# Designing an antibody Fv against a WGR domain

The target is a WGR domain-containing protein from Pseudomonadota (predicted DNA-binding domain in MolR).

Target sequence: MRRFELIEGNSSKFWEVEQAASDLNIRWGRIGTAGQSQTKPCADAAKASAAPTRLVAEKTGKGYAEKSVSRRARRSAHRRRNPRR

Starting Fv, each chain numbered sequentially: VH: EVQLQESGPSLVKPSQTLSLTCSVTGDSITSGRWSWIRKFPGNKLEYMGYILYAGGTGYHPSLKSRISITRDTSKNQYYLQLNSVTTEDTATYYCASPSLEVWGAGTTVTVSS VL: DIVLTQSPATLSVTPGDSVSLSCRASQSLHDVLHWYQQKSHESPRLLIKYASELLSGIPSRFSGSGSGTDFTLSINSVETEDFGMYFCQQNVHPIYTFGGGTKLEIK

Structure prediction before any mutation:
């Protein structure tokens, strides 16, 4: 999963893309929210692997910066929401 | 219409710091990523690095120890600083808009004793 | 590092000839490869983005093709104003790279 963020004045947005087999899972919205999501099927895994390349280039040209995001980062946000100590 | 113009010295001595200004009109540097590129004698281009509105930067690995890119959004300008120059830094320096769509006119900097 | 290798280094032609310039990448770029023209004493000018998308105002004699690692810039019937340097460029990686260039010169 790759995550990109744009902070511009009062605006703070994210964009994420993840390949799952032959599908692309895309998520976007305001930083700190669940945002919106879309799953785009591709013809095969090779096409799903290649398809984010152009989207990423477009986002980075607009000023989005890639963040180091792992599955642990998402799990850490979920754990912080839990009302346990 | 976006226009970019580089300004700064044309001659710098070895070991000194090269400082250049990019002045942008027709668009705001508060969005997108803004770049510095140089062209060496012999027609080789090198992407030096970029700056984002929030101040985030990225630099070519070979320059990372001596390059700094900064900006002043109130003047709609961004800057290149290259420390400890040698004659190998002799080049034409360009600034460029997001996705390198529009380039400045370029400024030739000679590093010589 | 993504390396872009352009060939030939120099291409000598007569106006009216049709030519192809090659750019090869050390790893797949999909279609994220752009072409620039630089004439003497001018700034680089973006001709083609994303391998094949011709910018507004660029003559239709220019075209681009390819994907992955092999890309071609074609000029159908070279005109005298077309002589100069041609560079390919990738922005798959945040630190962009350029090819070494092809010089298009009059024979």
């Amino acid at each position: 999963m790759r995550r990109f963020e744009l902070i511009e004045g009062n605006s703070s947005k994210f964009w994420e893309v993840e390949q799952a087999a032959s599908d692309l899972n895309i998520r976007w919205g305001r930083i700190g929210t669940a945002g919106q999501s879309q799953t785009k099927p591709c013809a095969d895994a090779a096409k799903a692997s290649a398809a984010p390349t152009r989207l990423v280039a477009e986002k980075t040209g607009k000023g989005y910066a890639e963040k180091s995001v792992s599955r642990r980062a998402r799990r850490s946000a979920h754990r912080r929401r839990n009302p346990r100590r | 219409e976006v226009q970019l113009q580089e300004s700064g010295p044309s001659l710098v001595k070895p070991s000194q710091t090269l400082s250049l200004t990019c002045s942008v009109t027709g668009d705001s540097i508060t969005s997108g990523r803004w770049s510095w590129i140089r062209k060496f004698p012999g027609n080789k281009l090198e992407y030096m690095g970029y700056i984002l509105y929030a101040g985030g930067t990225g630099y070519h690995p070979s320059l990372k120890s001596r390059i700094s890119i900064t900006r002043d959004t109130s003047k709609n300008q961004y800057y290149l600083q290259l420390n400890s120059v040698t004659t190998e830094d002799t080049a034409t320096y360009y600034c460029a808009s997001p996705s390198l769509e529009v380039w400045g006119a370029g400024t030739t900097v000679t590093v010589s004793s | 590092d993504i390396v872009l290798t352009q060939s030939p280094a120099t291409l000598s032609v007569t106006p009216g000839d049709s030519v192809s310039l090659s750019c090869r990448a050390s790893q797949s770029l999909h279609d994220v490869l752009h072409w620039y023209q630089q004439k003497s004493h001018e700034s680089p000018r973006l001709l083609i983005k994303y391998a094949s998308e011709l910018l507004s105002g660029i003559p239709s004699r220019f075209s681009g093709s390819g994907s992955g690692t092999d890309f071609t810039l074609s000029i159908n019937s070279v005109e005298t104003e077309d002589f100069g340097m041609y560079f390919c460029q990738q922005n798959v990686h945040p630190i962009y790279t350029f090819g070494g260039g092809t010089k298009l010169e009059i024979k």

All structures and outcomes here are computational predictions, untested by experiment.

## 1. Heavy-chain 52, light-chain 32

With histidine in place of heavy-chain Leu52 and alanine in place of light-chain Val32, predicted binding is much weaker than for the starting design, our first reference. Leu52 grazes target Gly63 and Ala65, while Val32 rests on the target's helix at Thr53, Arg54 and Ala57. The variant cannot be placed reliably; alanine may be too short, or histidine too polar.

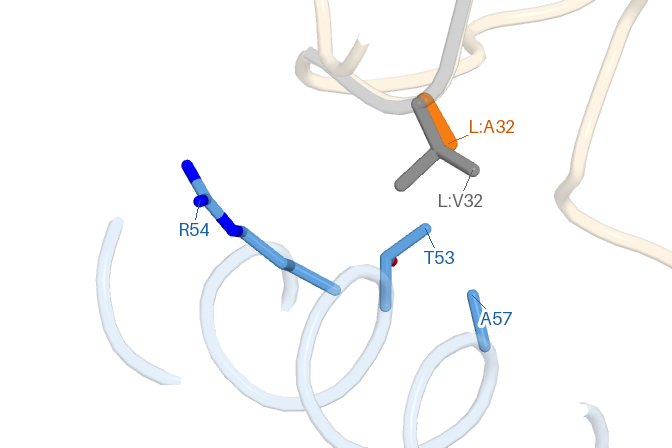
Alanine (orange) in place of light-chain Val32 (gray), overlaid on the reference pose, with target Thr53, Arg54 and Ala57 (blue). Throughout, dashed lines are the polar contacts of just the one model drawn; the text counts only contacts that most of the models share.

## 2. Heavy-chain 52, light-chain 29

Arginine in place of heavy-chain Leu52, with phenylalanine in place of light-chain Leu29, is predicted to be strongly deleterious. Leu29 only brushes target Thr53, and no dependable complex emerges. Target Gly63 and Ala65 offer arginine no countercharge, which may contribute.

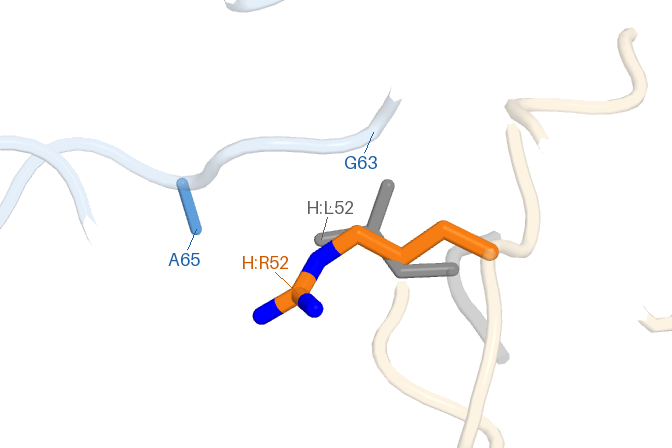
Arginine in place of heavy-chain Leu52, with target Gly63 and Ala65.

## 3. Heavy-chain 98, light-chain 50

Serine in place of heavy-chain Pro98 and tryptophan in place of light-chain Tyr50 make predicted binding stronger. Tyr50 lies against target Arg54, whereas the broader indole also covers Ala57 and Glu58, a plausible source of the gain. Ser98, like proline, skims target Gly61, and heavy-chain Ser31 now meets target Glu8. This variant becomes the reference.

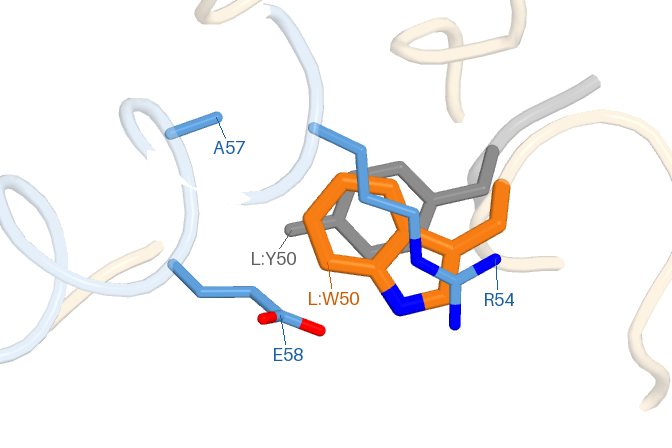
Tryptophan in place of light-chain Tyr50, with target Arg54, Ala57 and Glu58.

## 4. Heavy-chain 31 and 53

Predicted binding is weaker with leucine in place of heavy-chain Ser31 and histidine in place of heavy-chain Tyr53. Both original residues lean on target Glu8, and the variant's position is uncertain. Leucine may sit poorly beside a carboxylate, and histidine offers a smaller ring.

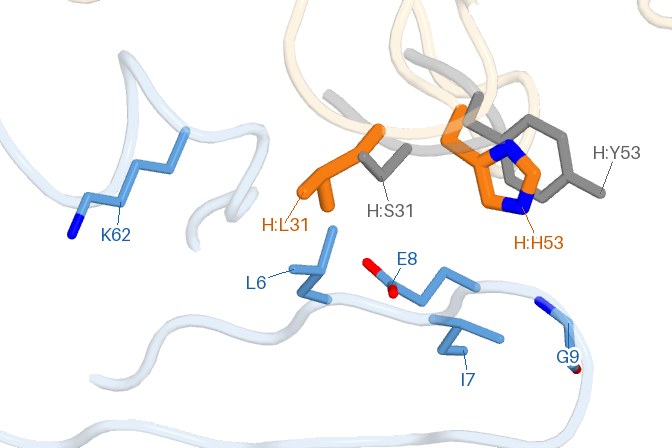
Leucine and histidine in place of heavy-chain Ser31 and Tyr53, with target Leu6 to Gly9 and Lys62.

## 5. Heavy-chain 33, light-chain 30

Asparagine in place of heavy-chain Arg33, with tyrosine in place of light-chain His30, leaves predicted binding far weaker. Arg33 lightly touches target Thr60, Gly61 and Gly63, and His30 sits against target Thr53. Without a trustworthy model of the variant, lost reach and added bulk both remain possible causes.

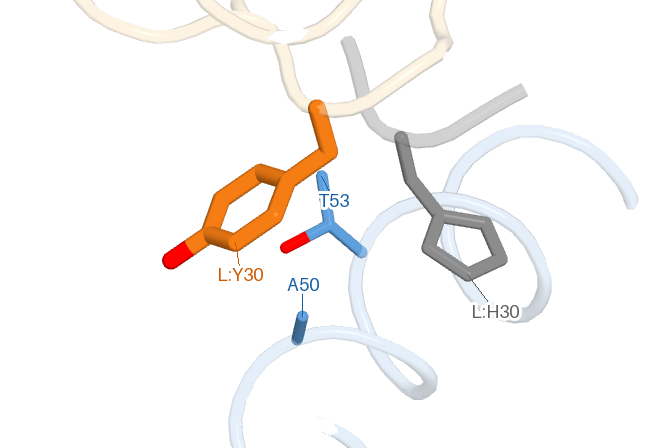
Tyrosine in place of light-chain His30, with target Ala50 and Thr53.

## 6. Heavy-chain 31 and 54

Phenylalanine in place of heavy-chain Ser31 and tyrosine in place of heavy-chain Ala54 are together predicted to be highly deleterious. The small originals lie by the target's strand, Ser31 against Glu8 and Ala54 just reaching Ile7. The rings may crowd this strand, although no reliable structure shows it.

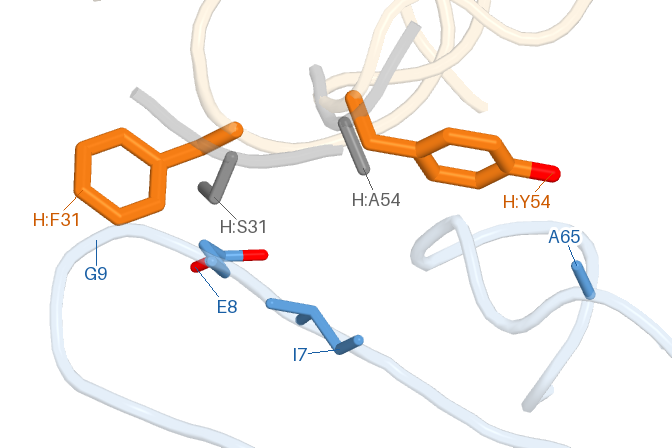
Phenylalanine and tyrosine in place of heavy-chain Ser31 and Ala54, with target Ile7, Glu8, Gly9 and Ala65.

## 7. Heavy-chain 98, light-chain 31

Glutamine in place of heavy-chain Ser98, with glutamate in place of light-chain Asp31, is predicted to be neutral. The longer acid keeps the salt bridge to target Arg54 and adds packing against it, while Gln98 only grazes target Gly61 and Lys62. Heavy-chain Tyr53 gains target Gly9, but light-chain Val32 loses target Ala57. The reference stands.

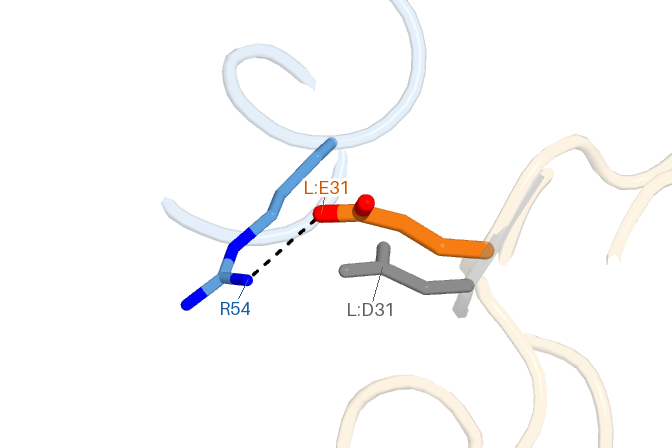
Glutamate in place of light-chain Asp31, with target Arg54.

## 8. Heavy-chain 54, light-chain 31 and 50

With aspartate in place of heavy-chain Ala54, glutamate in place of light-chain Asp31 and tyrosine in place of light-chain Trp50, predicted binding is much weaker. The complex is poorly defined. Tyrosine probably gives up tryptophan's wider coverage of the helix, and Asp54 may be too large or too charged for the spot beside target Ile7.

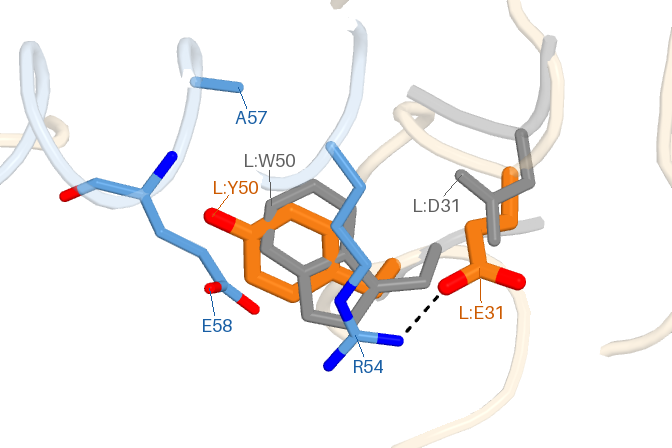
Tyrosine and glutamate in place of light-chain Trp50 and Asp31, with target Arg54, Ala57 and Glu58.

## 9. Heavy-chain 56, light-chain 31

Tyrosine in place of heavy-chain Gly56, with glutamate in place of light-chain Asp31, is predicted to be beneficial. Glycine has no steady partner, whereas Tyr56 packs against target Lys67 and hydrogen-bonds to it. Glu31 again both pairs with and lies along target Arg54, and light-chain Val32 again loses target Ala57. Variant 7 hints that tyrosine matters more, without isolating it. Both mutations enter the reference.

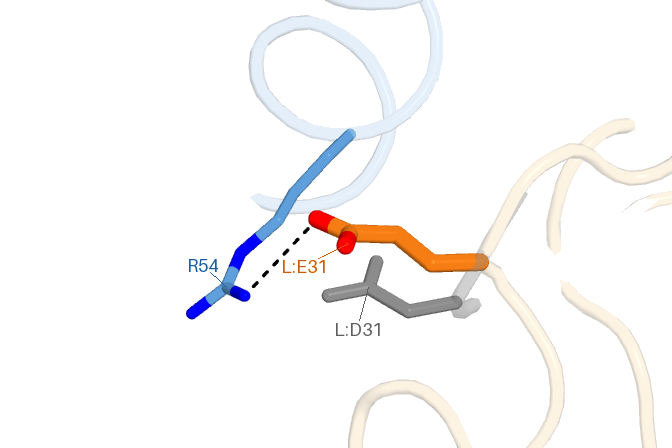
Glutamate in place of light-chain Asp31, with target Arg54.

## 10. Heavy-chain 98, light-chain 50 and 53

Leucine in place of heavy-chain Ser98, valine in place of light-chain Trp50 and glutamine in place of light-chain Glu53 make predicted binding far weaker. No convincing binding mode appears. Ser98 has little contact to lose, but target Arg54 is deprived of both an aromatic cover and a salt bridge from Glu53, a likely explanation.

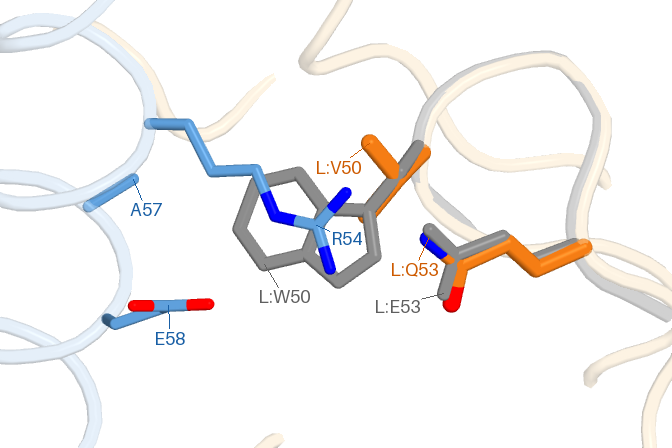
Valine and glutamine in place of light-chain Trp50 and Glu53, overlaid on the reference pose, with target Arg54, Ala57 and Glu58.

## 11. Heavy-chain 31 and 98, light-chain 31

Predicted binding is much weaker with methionine in place of heavy-chain Ser31, lysine in place of heavy-chain Ser98 and aspartate in place of light-chain Glu31. Met31 still meets target Glu8, and Lys98 still skims target Gly61. Asp31 keeps the salt bridge to target Arg54 but loses the packing. Such modest contact changes do not explain so large a drop.

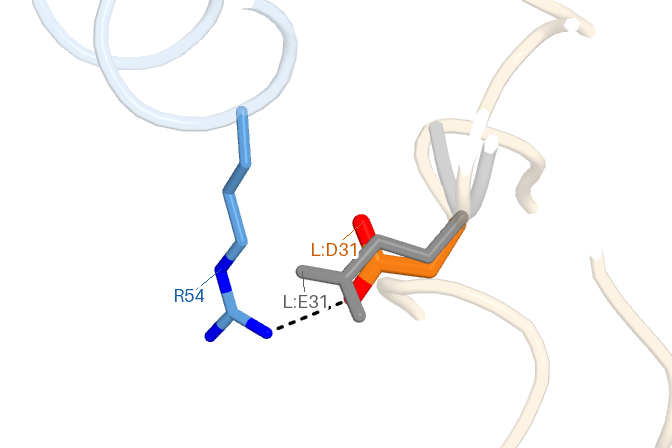
Aspartate in place of light-chain Glu31, with target Arg54.

## 12. Heavy-chain 53 and 99

Tryptophan in place of heavy-chain Tyr53, with glutamine in place of heavy-chain Ser99, is predicted to be strongly deleterious. Yet Trp53 adds target Ile7 to its Glu8 contact, Gln99 presses on target Gly61 where serine only brushes it, and light-chain Val32 regains target Ala57. These contacts leave the loss unexplained: touching more of the target need not improve a design.

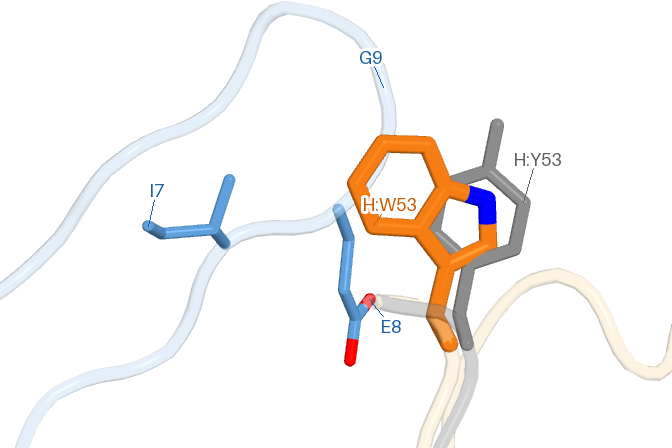
Tryptophan in place of heavy-chain Tyr53, with target Ile7, Glu8 and Gly9.

## 13. Heavy-chain 32 and 99, light-chain 29

Threonine in place of heavy-chain Gly32, proline in place of heavy-chain Ser99 and tyrosine in place of light-chain Leu29 leave predicted binding far weaker. The originals touch the target only lightly, and the variant has no reliable placement. Gly32 lies near target Glu8, Lys62 and Gly63, perhaps without room for a side chain, and proline may distort CDR-H3.

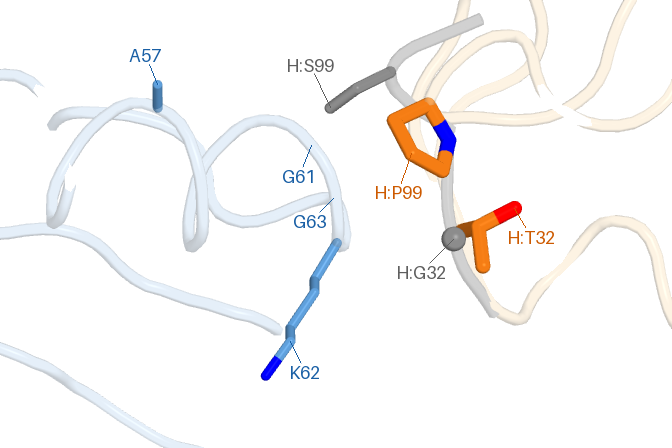
Threonine and proline in place of heavy-chain Gly32 and Ser99, with target Ala57 and Gly61 to Gly63.

## 14. Heavy-chain 29 and 52

With valine in place of heavy-chain Ile29 and isoleucine in place of heavy-chain Leu52, predicted binding is stronger. Neither residue at 29 touches the target steadily. Ile52 adds target Ala65 to leucine's Gly63 contact, suggesting a better nonpolar fit to this loop. Neighboring heavy-chain Tyr53 trades target Glu8 for Glu5 and Leu6, and hydrogen-bonds to the Glu5 backbone. This is the new reference.

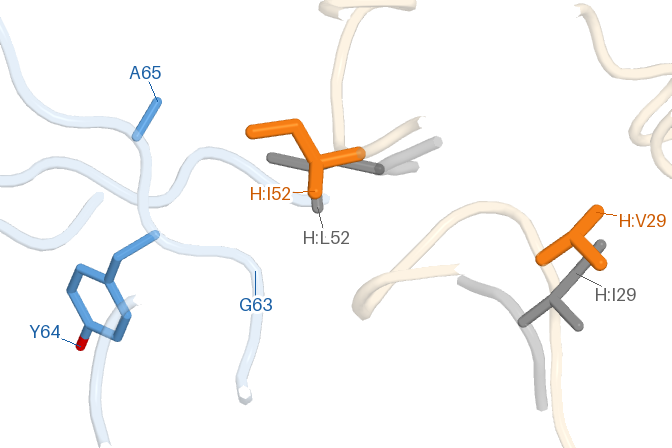
Isoleucine and valine in place of heavy-chain Leu52 and Ile29, with target Gly63, Tyr64 and Ala65.

## 15. Light-chain 31 and 96

Valine in place of light-chain Glu31, with isoleucine in place of light-chain Tyr96, is predicted to be highly deleterious. Valine cannot form the salt bridge and scarcely reaches target Arg54, probably the main cost. Ile96 drops tyrosine's faint contact with target Gly61, and heavy-chain Arg33 also stops packing there, although light-chain Val32 recovers target Ala57.

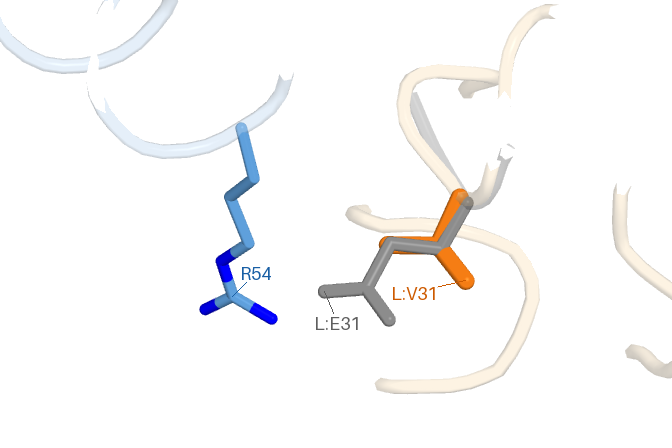
Valine in place of light-chain Glu31, with target Arg54.

## 16. Heavy-chain 30, light-chain 32 and 94

Serine in place of heavy-chain Thr30, with threonines in place of light-chain Val32 and Pro94, is predicted to be beneficial. Ser30 grazes target Glu8 as before. Thr32, shaped like valine, keeps target Thr53 but releases Arg54. Thr94 reaches target Thr60 where proline has no steady contact, which may help by engaging more of the helix. All three mutations join the reference.

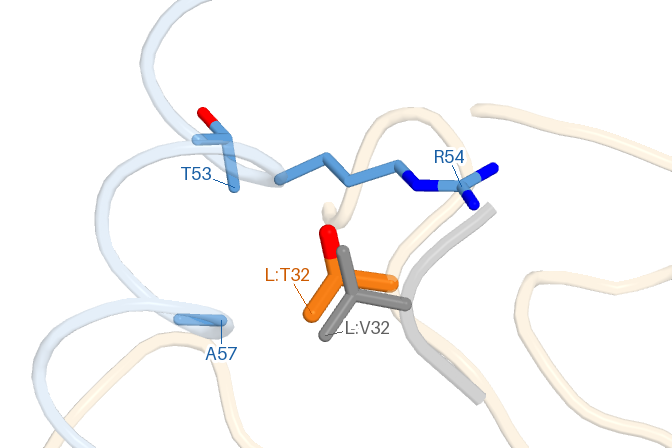
Threonine in place of light-chain Val32, with target Thr53, Arg54 and Ala57.

## 17. Heavy-chain 53 and 56, light-chain 91

Phenylalanine in place of heavy-chain Tyr53, serine in place of heavy-chain Tyr56 and tyrosine in place of light-chain Asn91 make predicted binding much weaker. Phe53 keeps the packing on target Glu5, Leu6, Ile7 and Ala65 but, lacking a hydroxyl, loses the hydrogen bond to the Glu5 backbone, a plausible cause. Tyr56 no longer has a steady contact in the reference, and serine makes none. Tyr91 rests on target Ala57, which asparagine only brushes.

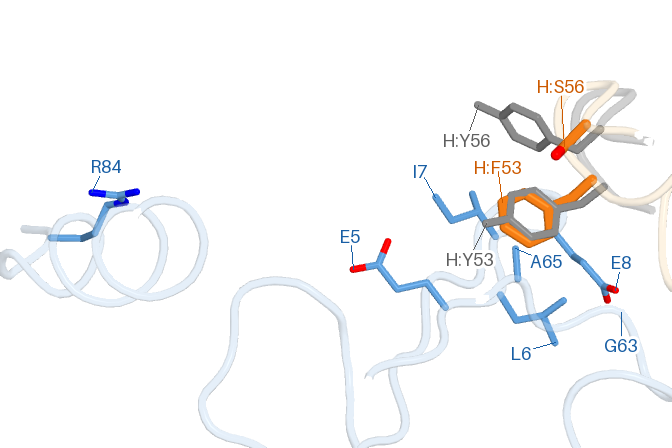
Phenylalanine and serine in place of heavy-chain Tyr53 and Tyr56, with target residues including Glu5 to Glu8 and Ala65.

## The resulting design

Variant 16 is the best overall, with a confidently modelled interface and far stronger predicted binding than the start.

Its sequence: VH: EVQLQESGPSLVKPSQTLSLTCSVTGDSVSSGRWSWIRKFPGNKLEYMGYIIYAGYTGYHPSLKSRISITRDTSKNQYYLQLNSVTTEDTATYYCASSSLEVWGAGTTVTVSS VL: DIVLTQSPATLSVTPGDSVSLSCRASQSLHETLHWYQQKSHESPRLLIKWASELLSGIPSRFSGSGSGTDFTLSINSVETEDFGMYFCQQNVHTIYTFGGGTKLEIK

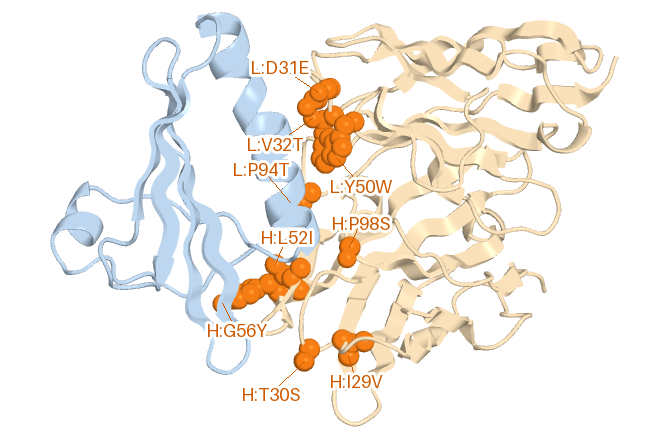
The final complex, with the target pale blue, the binder pale orange and side chains that differ from the start as orange spheres.

## What the predictions favor

Mutations always come in groups here, so these preferences are inferences.

On the target's helix, the predictions favor surrounding Arg54 with acids at light-chain 31 and 53 and a broad aromatic, tryptophan, at light-chain 50. Light-chain His30 meets target Ala50, while compact branched residues cover target Thr53 (light-chain Thr32 and Val92) and Thr60 (light-chain Thr94).

On the target's strand and loop, they favor heavy-chain Tyr53 for its ring and its hydrogen bond to the Glu5 backbone, and nonpolar heavy-chain Ile52 against Gly63 and Ala65. Small heavy-chain Ser31 and Gly32 suit target Glu8, the glycine through a backbone hydrogen bond, and heavy-chain Arg33 rests on target Gly61.

They argue against removing the acids around target Arg54, putting polar or charged residues at heavy-chain 52, replacing heavy-chain Tyr53 even with another aromatic, and enlarging heavy-chain 31, 32 or 54 or light-chain 29.